Engineer: The target is a bacterial YgjP-like metallopeptidase domain-containing protein: MAWALRLRVNPKIIRVQEMRRKWGSCSSSGIVTLALDLMEQDDSFQDYVIVHELLHLRFPTHGKMFKALMTAHVPGWRKHDINR

The starting nanobody, numbered sequentially, is: QVQLQESGGGSVQPGGSLTLSCAASGYTLRIAAMGWFRQAPGKENEGVAAIAPIIGSTTYADSVKGRFTISRDNAKDTVYLRMNSLKPEDTAIYYCASSRIWTPGGSNYDYWGQGTQVTVSS

Computed backbone of the complex, before any changes:
């Protein structure tokens, strides 16, 4: 099932490119960018990054609702909560 | 780098069904925009079906709506085109393609497979 339907989000652009300091980003205009080397990571980490950035389409900050939705859709997500 | 390989083409009678597969390597299909295109003899390449990365929304050419279904199996890095109720005008070489950029209005596709022939004739 598509994550966008489960999270009720509508990105305007999804792109993959080289990123040095982040695994992904979400602009206020609805552009979701994913790091090219995310493709080399395991599926659980890819899920974490994808859901994290998709949720920023609705929740700009890591507040209570963001964290609740992260927990609901990516159980155990905090083990992935590390910087590059 | 990215390689796409189509399979599943062949000859069928009108009304028949075929399922095409597109296996990807060097690229995870989860985050790629994927599409199926076809080129009939003497005609221009036309988009048949597309599936968005991540969100999985699909689009279809009007000529195939209700008959063709695009789907994706991320665990196998494979995209499918299930073709039902085939007609002689569906005869073409079918190509799988991918792009790093997806928009709702379409994508420019950078990576292409070799193509697989589908022939529908009585």
């Amino acid at each position: 099932m598509a994550w966008a339907l489960r999270l009720r989000v509508n990105p305007k652009i999804i792109r993959v490119q080289e990123m040095r300091r982040k695994w992904g980003s979400c602009s206020s205009s609805g552009i979701v960018t994913l790091a090219l080397d995310l493709m080399e990571q395991d599926d659980s980490f890819q899920d974490y990054v994808i859901v994290h950035e998709l949720l920023h389409l609705r929740f700009p900050t890591h507040g209570k609702m963001f964290k609740a939705l992260m927990t609901a859709h990516v159980p155990g997500w905090r083990k992935h909560d590390i910087n590059r | 780098q990215v390689q796409l390989q189509e399979s599943g083409g062949g000859s069928v009678q009108p009304g028949g069904s075929l399922t095409l597969s597109c296996a990807a390597s060097g690229y995870t299909l989860r985050i790629a925009a994927m599409g199926w295109f076809r080129q009939a003899p003497g005609k221009e390449n036309e988009g048949v079906a597309a599936i968005a990365p991540i969100i999985g929304s699909t689009t279809y050419a009007d000529s195939v709506k209700g008959r063709f279904t695009i789907s994706r199996d991320n665990a196998k890095d494979t995209v499918y085109l299930r073709m039902n109720s085939l007609k002689p005008e569906d005869t073409a070489i079918y190509y799988c393609a991918s792009s790093r950029i997806w928009t709702p209005g379409g994508s420019n596709y950078d990576y292409w497979g070799q193509g697989t022939q589908v022939t529908v004739s009585s």

Analyst: All structures and binding effects here are computed predictions, not measurements.

Engineer: The binder's Y27 touches target M39, R30 engages target D43, D47 and I50, I55 meets target A4, P11 and I14, and R100 contacts target V16 and L36. Would Y27→R, R30→F, I55→S and R100→S together disrupt binding?

Analyst: Yes, predicted binding suffers, and the starting design remains the incumbent. The variant has no reliable placement. Losing R30's salt bridge to target D47 may contribute, but no substitution is isolated.

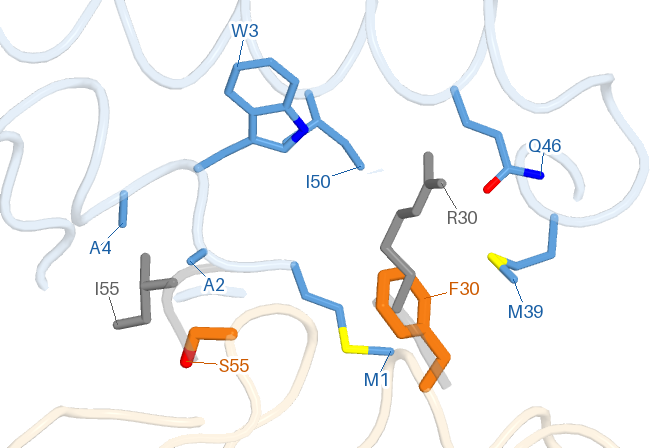
R30→F and I55→S, with old side chains gray, new ones orange, and target residues including A4 and I50 blue. In every panel, a dashed line is a polar contact in that particular model; some don't hold up in repeat predictions, and the text doesn't count them.

Engineer: Binder P53 rests on target I14, and I54 touches target W3, I14, I50 and L54. With Y27→W, P53→R, I54→V and I55→V, does the binder hold on differently?

Analyst: Yes, it is predicted to lose hold, with no dependable pose. The shorter valines may fill this hydrophobic surface less well, though the other substitutions could be responsible.

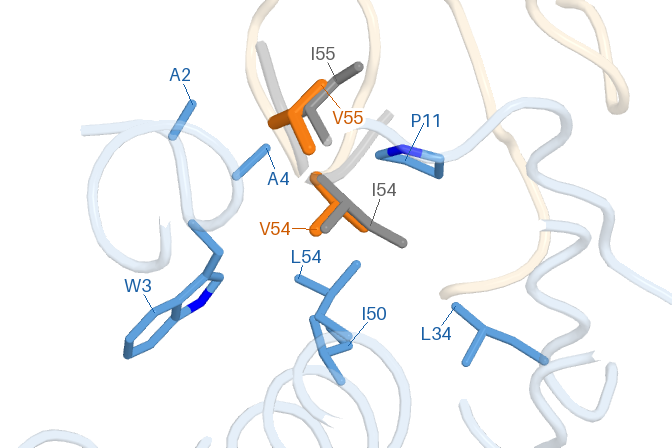
I54→V and I55→V overlaid on the earlier pose, near target W3, P11 and I50.

Engineer: Binder R100 makes a backbone hydrogen bond with target V16 and leans on L36. True or false: R100→Y changes binding very little.

Analyst: False; predicted binding improves, making this the incumbent. Y100 keeps those contacts and also packs against target V16, while binder R30 leaves target I50. An aromatic ring probably suits this nonpolar patch better than a charged side chain.

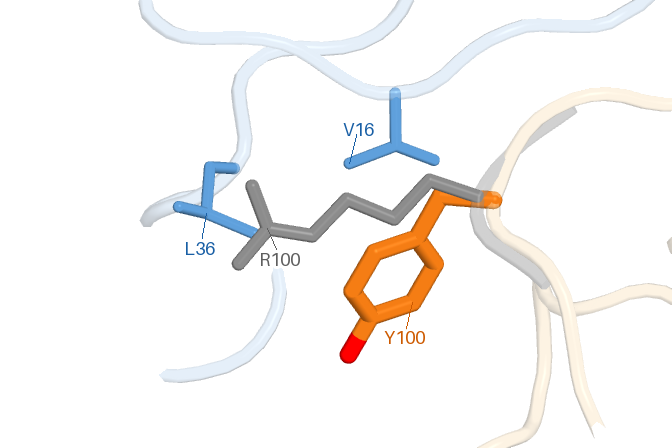
R100→Y beside target V16 and L36.

Engineer: Binder I31 lies against target V16, L34 and M39, P104 grazes target K12, and G56 and S57 make no lasting contact. With I31→Y, G56→R, S57→E and P104→A, does the binder become less sticky?

Analyst: No, it is predicted to be stickier, and all four carry forward. Y31 retains isoleucine's partners, reaches target I50 and hydrogen-bonds to target Q46. A104 sits against target K12 and forms a backbone hydrogen bond there, perhaps because alanine has the amide hydrogen proline lacks. R56 only brushes target M1, and E57 stays free. Binder I101 and W102 gain contacts with target R15 and P11, respectively. No single substitution can take the credit.

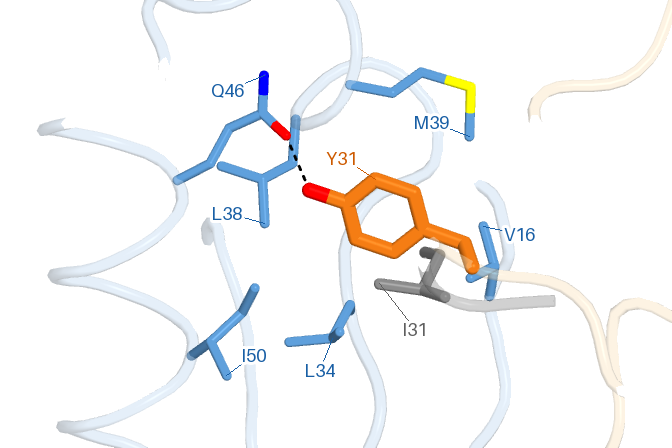
I31→Y among target V16, L34, M39, Q46 and I50.

Engineer: Would Y31→D, replacing the binder tyrosine that reaches target Q46 and I50, disrupt binding?

Analyst: Yes, predicted binding is severely disrupted, with no credible pose. Aspartate probably puts a charge among hydrophobic side chains while leaving the ring's space empty.

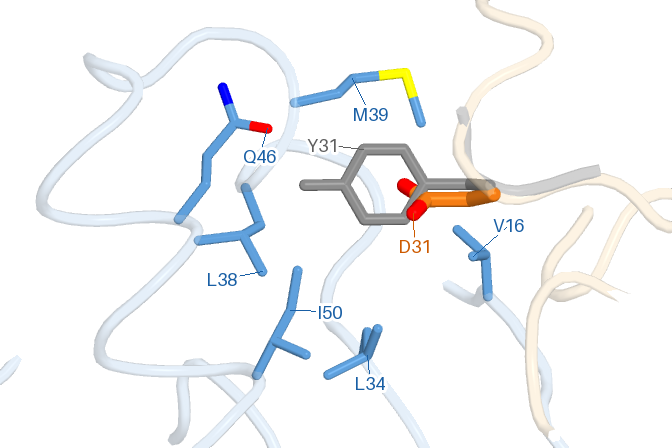
Y31→D overlaid on the earlier pose, near target V16, M39 and Q46.

Engineer: Binder A104 both packs against and hydrogen-bonds to target K12. With A104→G, does the binder hold on differently?

Analyst: Yes, its modelled hold weakens. Glycine keeps the backbone bond but loses the packing. Binder I54 also leaves target I14, while I55 gains target L54. Alanine's methyl group likely supplies contact and restrains the loop.

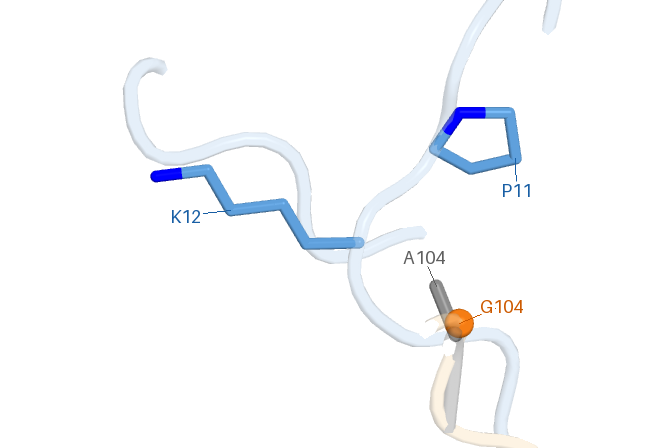
A104→G beside target P11 and K12.

Engineer: In the incumbent, I54 nestles against target I14, L34 and I50. True or false: I54→W changes binding very little.

Analyst: False; computed binding deteriorates sharply, and the binder's placement is uncertain. Tryptophan is hydrophobic too, so its bulk is the likely problem.

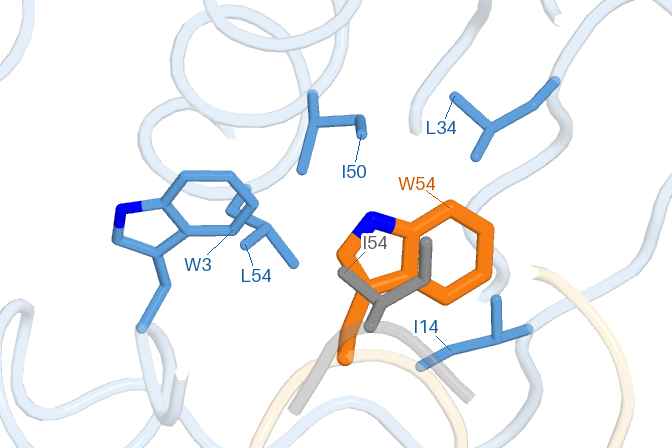
I54→W overlaid on the earlier pose, among target I14, L34 and I50.

Engineer: Binder Y100 now touches target V16 and M39, and Y31, I54 and I55 keep their hydrophobic partners. With Y31→N, I54→D, I55→L and Y100→H, is the binder less sticky?

Analyst: Yes, far less sticky in the prediction, without a trustworthy pose. Making several nonpolar contacts more polar at once probably hurts, though individual effects are unresolved.

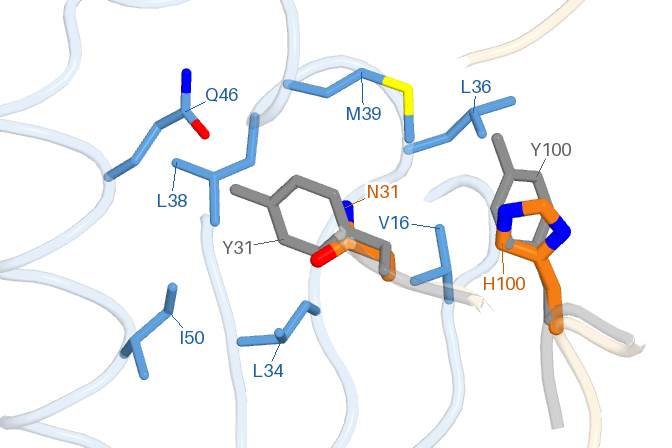
Y31→N and Y100→H overlaid on the earlier pose, near target V16, L36 and M39.

Engineer: Binder Y31 and Y100 share target V16 and M39, R56 skims target M1, and the binder's M34 has no stable contact. Would Y31→I, M34→I, R56→D and Y100→R disrupt binding?

Analyst: Yes, weaker binding is expected. I31 keeps target V16 and M39 but misses L34, Q46 and I50. Binder R100 retains only its backbone bond, I34 stays free, D56 grazes target M1 and A2, and I54 loses target I14. Removing the tyrosine rings plausibly explains the decline, although the other changes may contribute.

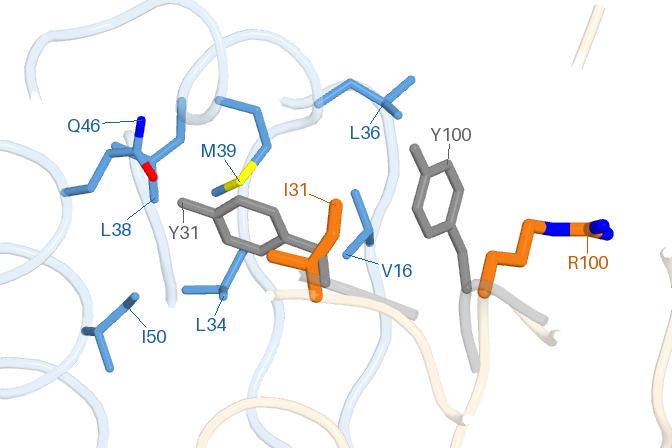
Y31→I and Y100→R near target V16, L34, M39 and Q46.

Engineer: The incumbent's Y31 spans target V16, L34, M39, Q46 and I50. If we swap in Y31→T, does its hold change?

Analyst: Yes, the predicted hold is much weaker, and no convincing pose emerges. Threonine has a hydroxyl but is probably too short to fill the site or reach target Q46.

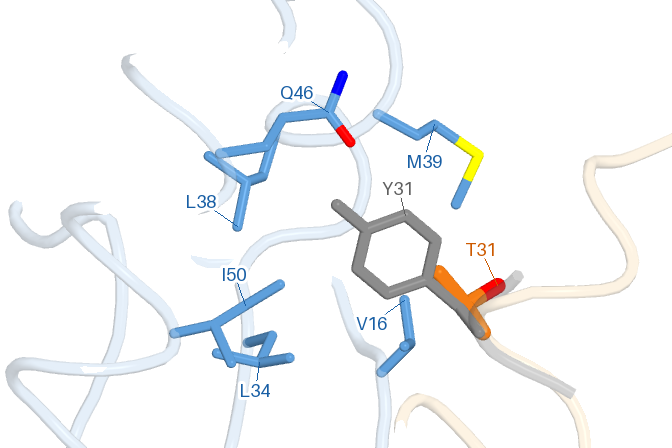
Y31→T overlaid on the earlier pose, near target L34, Q46 and I50.

Engineer: Binder I101 rests against target R15. True or false: I101→S changes binding very little.

Analyst: False; predicted binding falls steeply, leaving the pose unresolved. Isoleucine may cover the nonpolar stem of that arginine, which small, polar serine would do poorly.

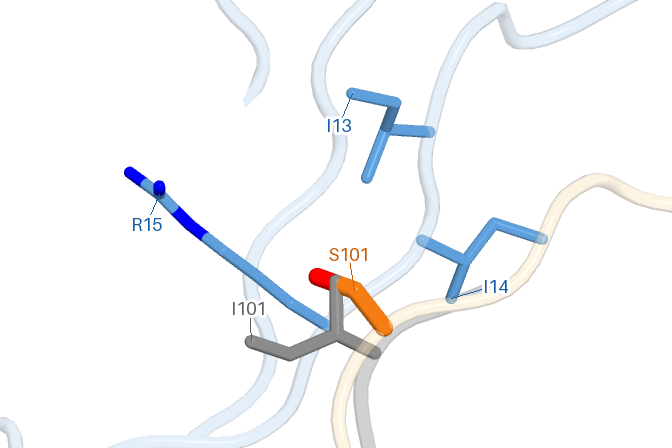
I101→S beside target I13, I14 and R15.

Engineer: Binder T103 brushes target K12 and I13, while R56, Y100 and A104 lie by target M1, V16 and K12, respectively. With R56→G, Y100→R, T103→S and A104→P, does the binder become less sticky?

Analyst: Yes, it is modelled as much less sticky. P104 loses the backbone bond and merely grazes target P11 and K12. R100 keeps its backbone bond but packs only against target L36. G56 makes no lasting contact, and S103 sits much like threonine. Binder W102 loses target P11, while Y27 regains target M39. Proline's missing amide hydrogen and the lost ring are plausible causes.

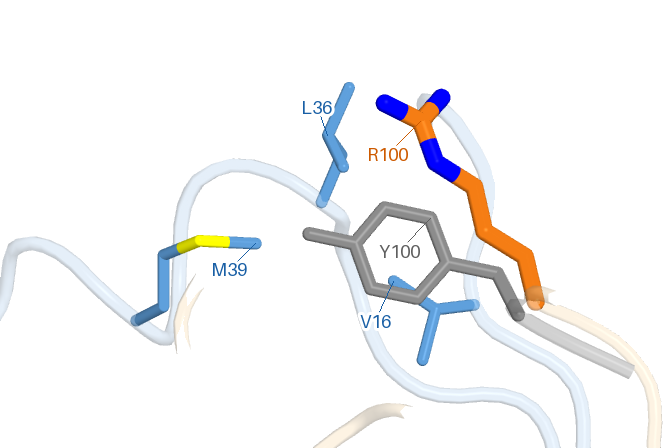
Y100→R beside target V16, L36 and M39.

Engineer: Binder I55 touches target A4, P11 and I14. Would I55→K disrupt binding?

Analyst: Yes, predicted binding is badly disrupted, with no reliable placement. Those nonpolar neighbours probably offer nothing to offset burying lysine's charge.

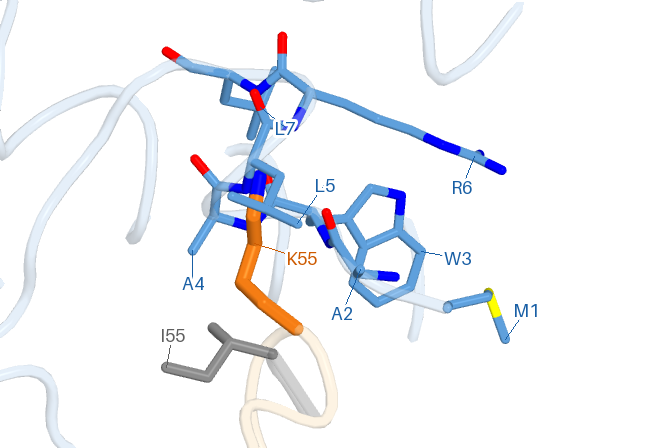
I55→K overlaid on the earlier pose, near target W3, A4 and L5.

Engineer: Take binder I55 by target I14, Y100 by target V16, and T103 and A104 by target K12. With I55→L, Y100→V, T103→Q and A104→E, does the binder hold on differently?

Analyst: Yes, its computed hold is far weaker. With no dependable pose, contacts cannot show which substitution matters.

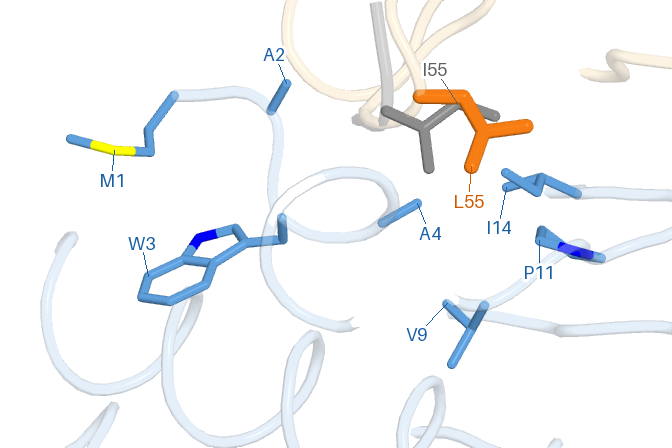
I55→L near target A4, P11 and I14.

Engineer: Binder T103 only skims target K12 and I13. True or false: against the incumbent, T103→S alone changes binding very little.

Analyst: False; predicted binding improves, and this becomes the incumbent. Serine makes the same glancing contacts, and binder I55 loses target A4, so the contacts don't explain the gain. It does suggest that serine was not to blame in the earlier combination.

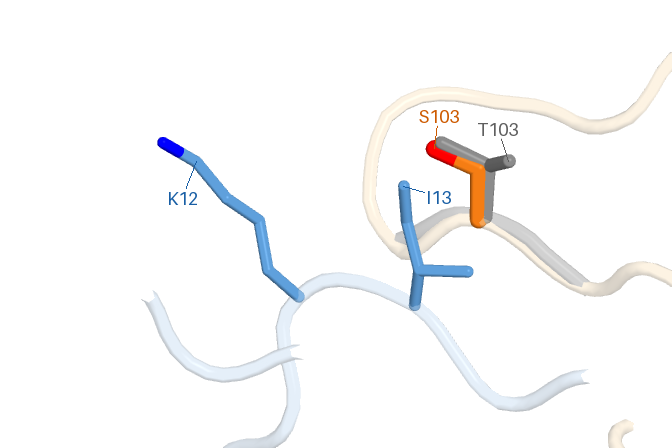
T103→S beside target K12 and I13.

Engineer: Binder R30 now hydrogen-bonds to target Q46, P53 touches target I14, I54 sits among target W3, I14, L34, I50 and L54, and Y100 meets target V16 and M39. With R30→L, P53→R, I54→R and Y100→W, is the binder less sticky?

Analyst: Yes, it is expected to be far less sticky, and it lacks a credible pose. Arginine in I54's hydrophobic site is a likely culprit, though not isolated.

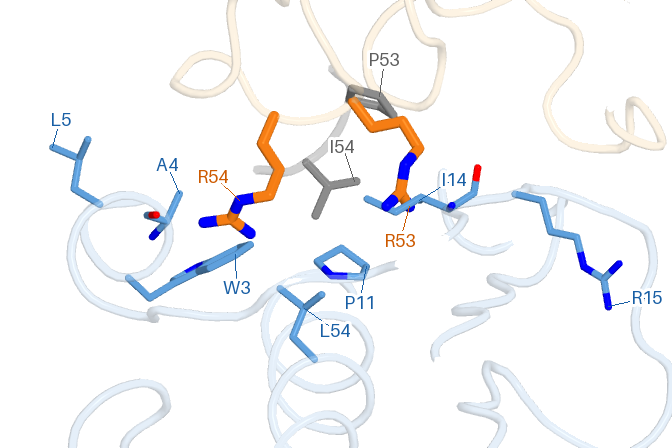
P53→R and I54→R overlaid on the earlier pose, near target W3, I14 and L54.

Engineer: Which design comes out best overall?

Analyst: The one carrying I31→Y, G56→R, S57→E, R100→Y, T103→S and P104→A. Its predicted binding is far better than the start's, with moderate confidence in the interface.

Its sequence is: QVQLQESGGGSVQPGGSLTLSCAASGYTLRYAAMGWFRQAPGKENEGVAAIAPIIRETTYADSVKGRFTISRDNAKDTVYLRMNSLKPEDTAIYYCASSYIWSAGGSNYDYWGQGTQVTVSS

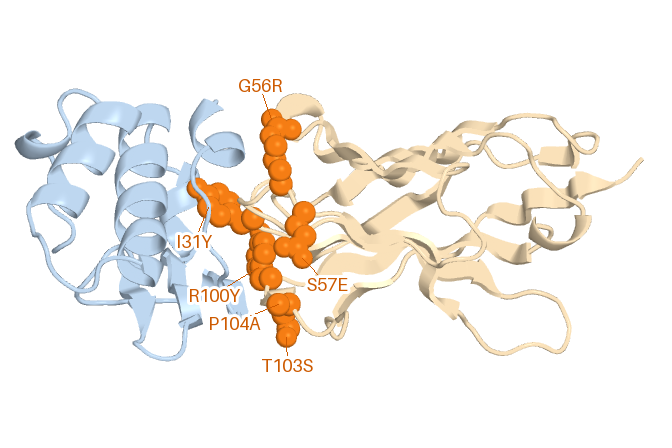
The final complex, with the target pale blue, the binder pale orange and substituted side chains as orange spheres.

Engineer: What does this target want from a binder?

Analyst: The predictions favor well-fitted hydrophobic contacts plus backbone pairing. In CDR1, they favor tyrosine at 31, covering target V16, L34, M39 and I50 while bonding to Q46. In CDR2, isoleucines at 54 and 55 suit the surface around target I14 and L54. In CDR3, Y100, W102 and A104 pair with the backbone of target V16, I14 and K12, while I101 covers target R15. Serine is preferred at binder 103 for unclear reasons.

On the binder, the predictions argue against short polar residues at 31 or 101, tryptophan's bulk at 54, lysine at 55, arginine at 100, and glycine or probably proline at 104.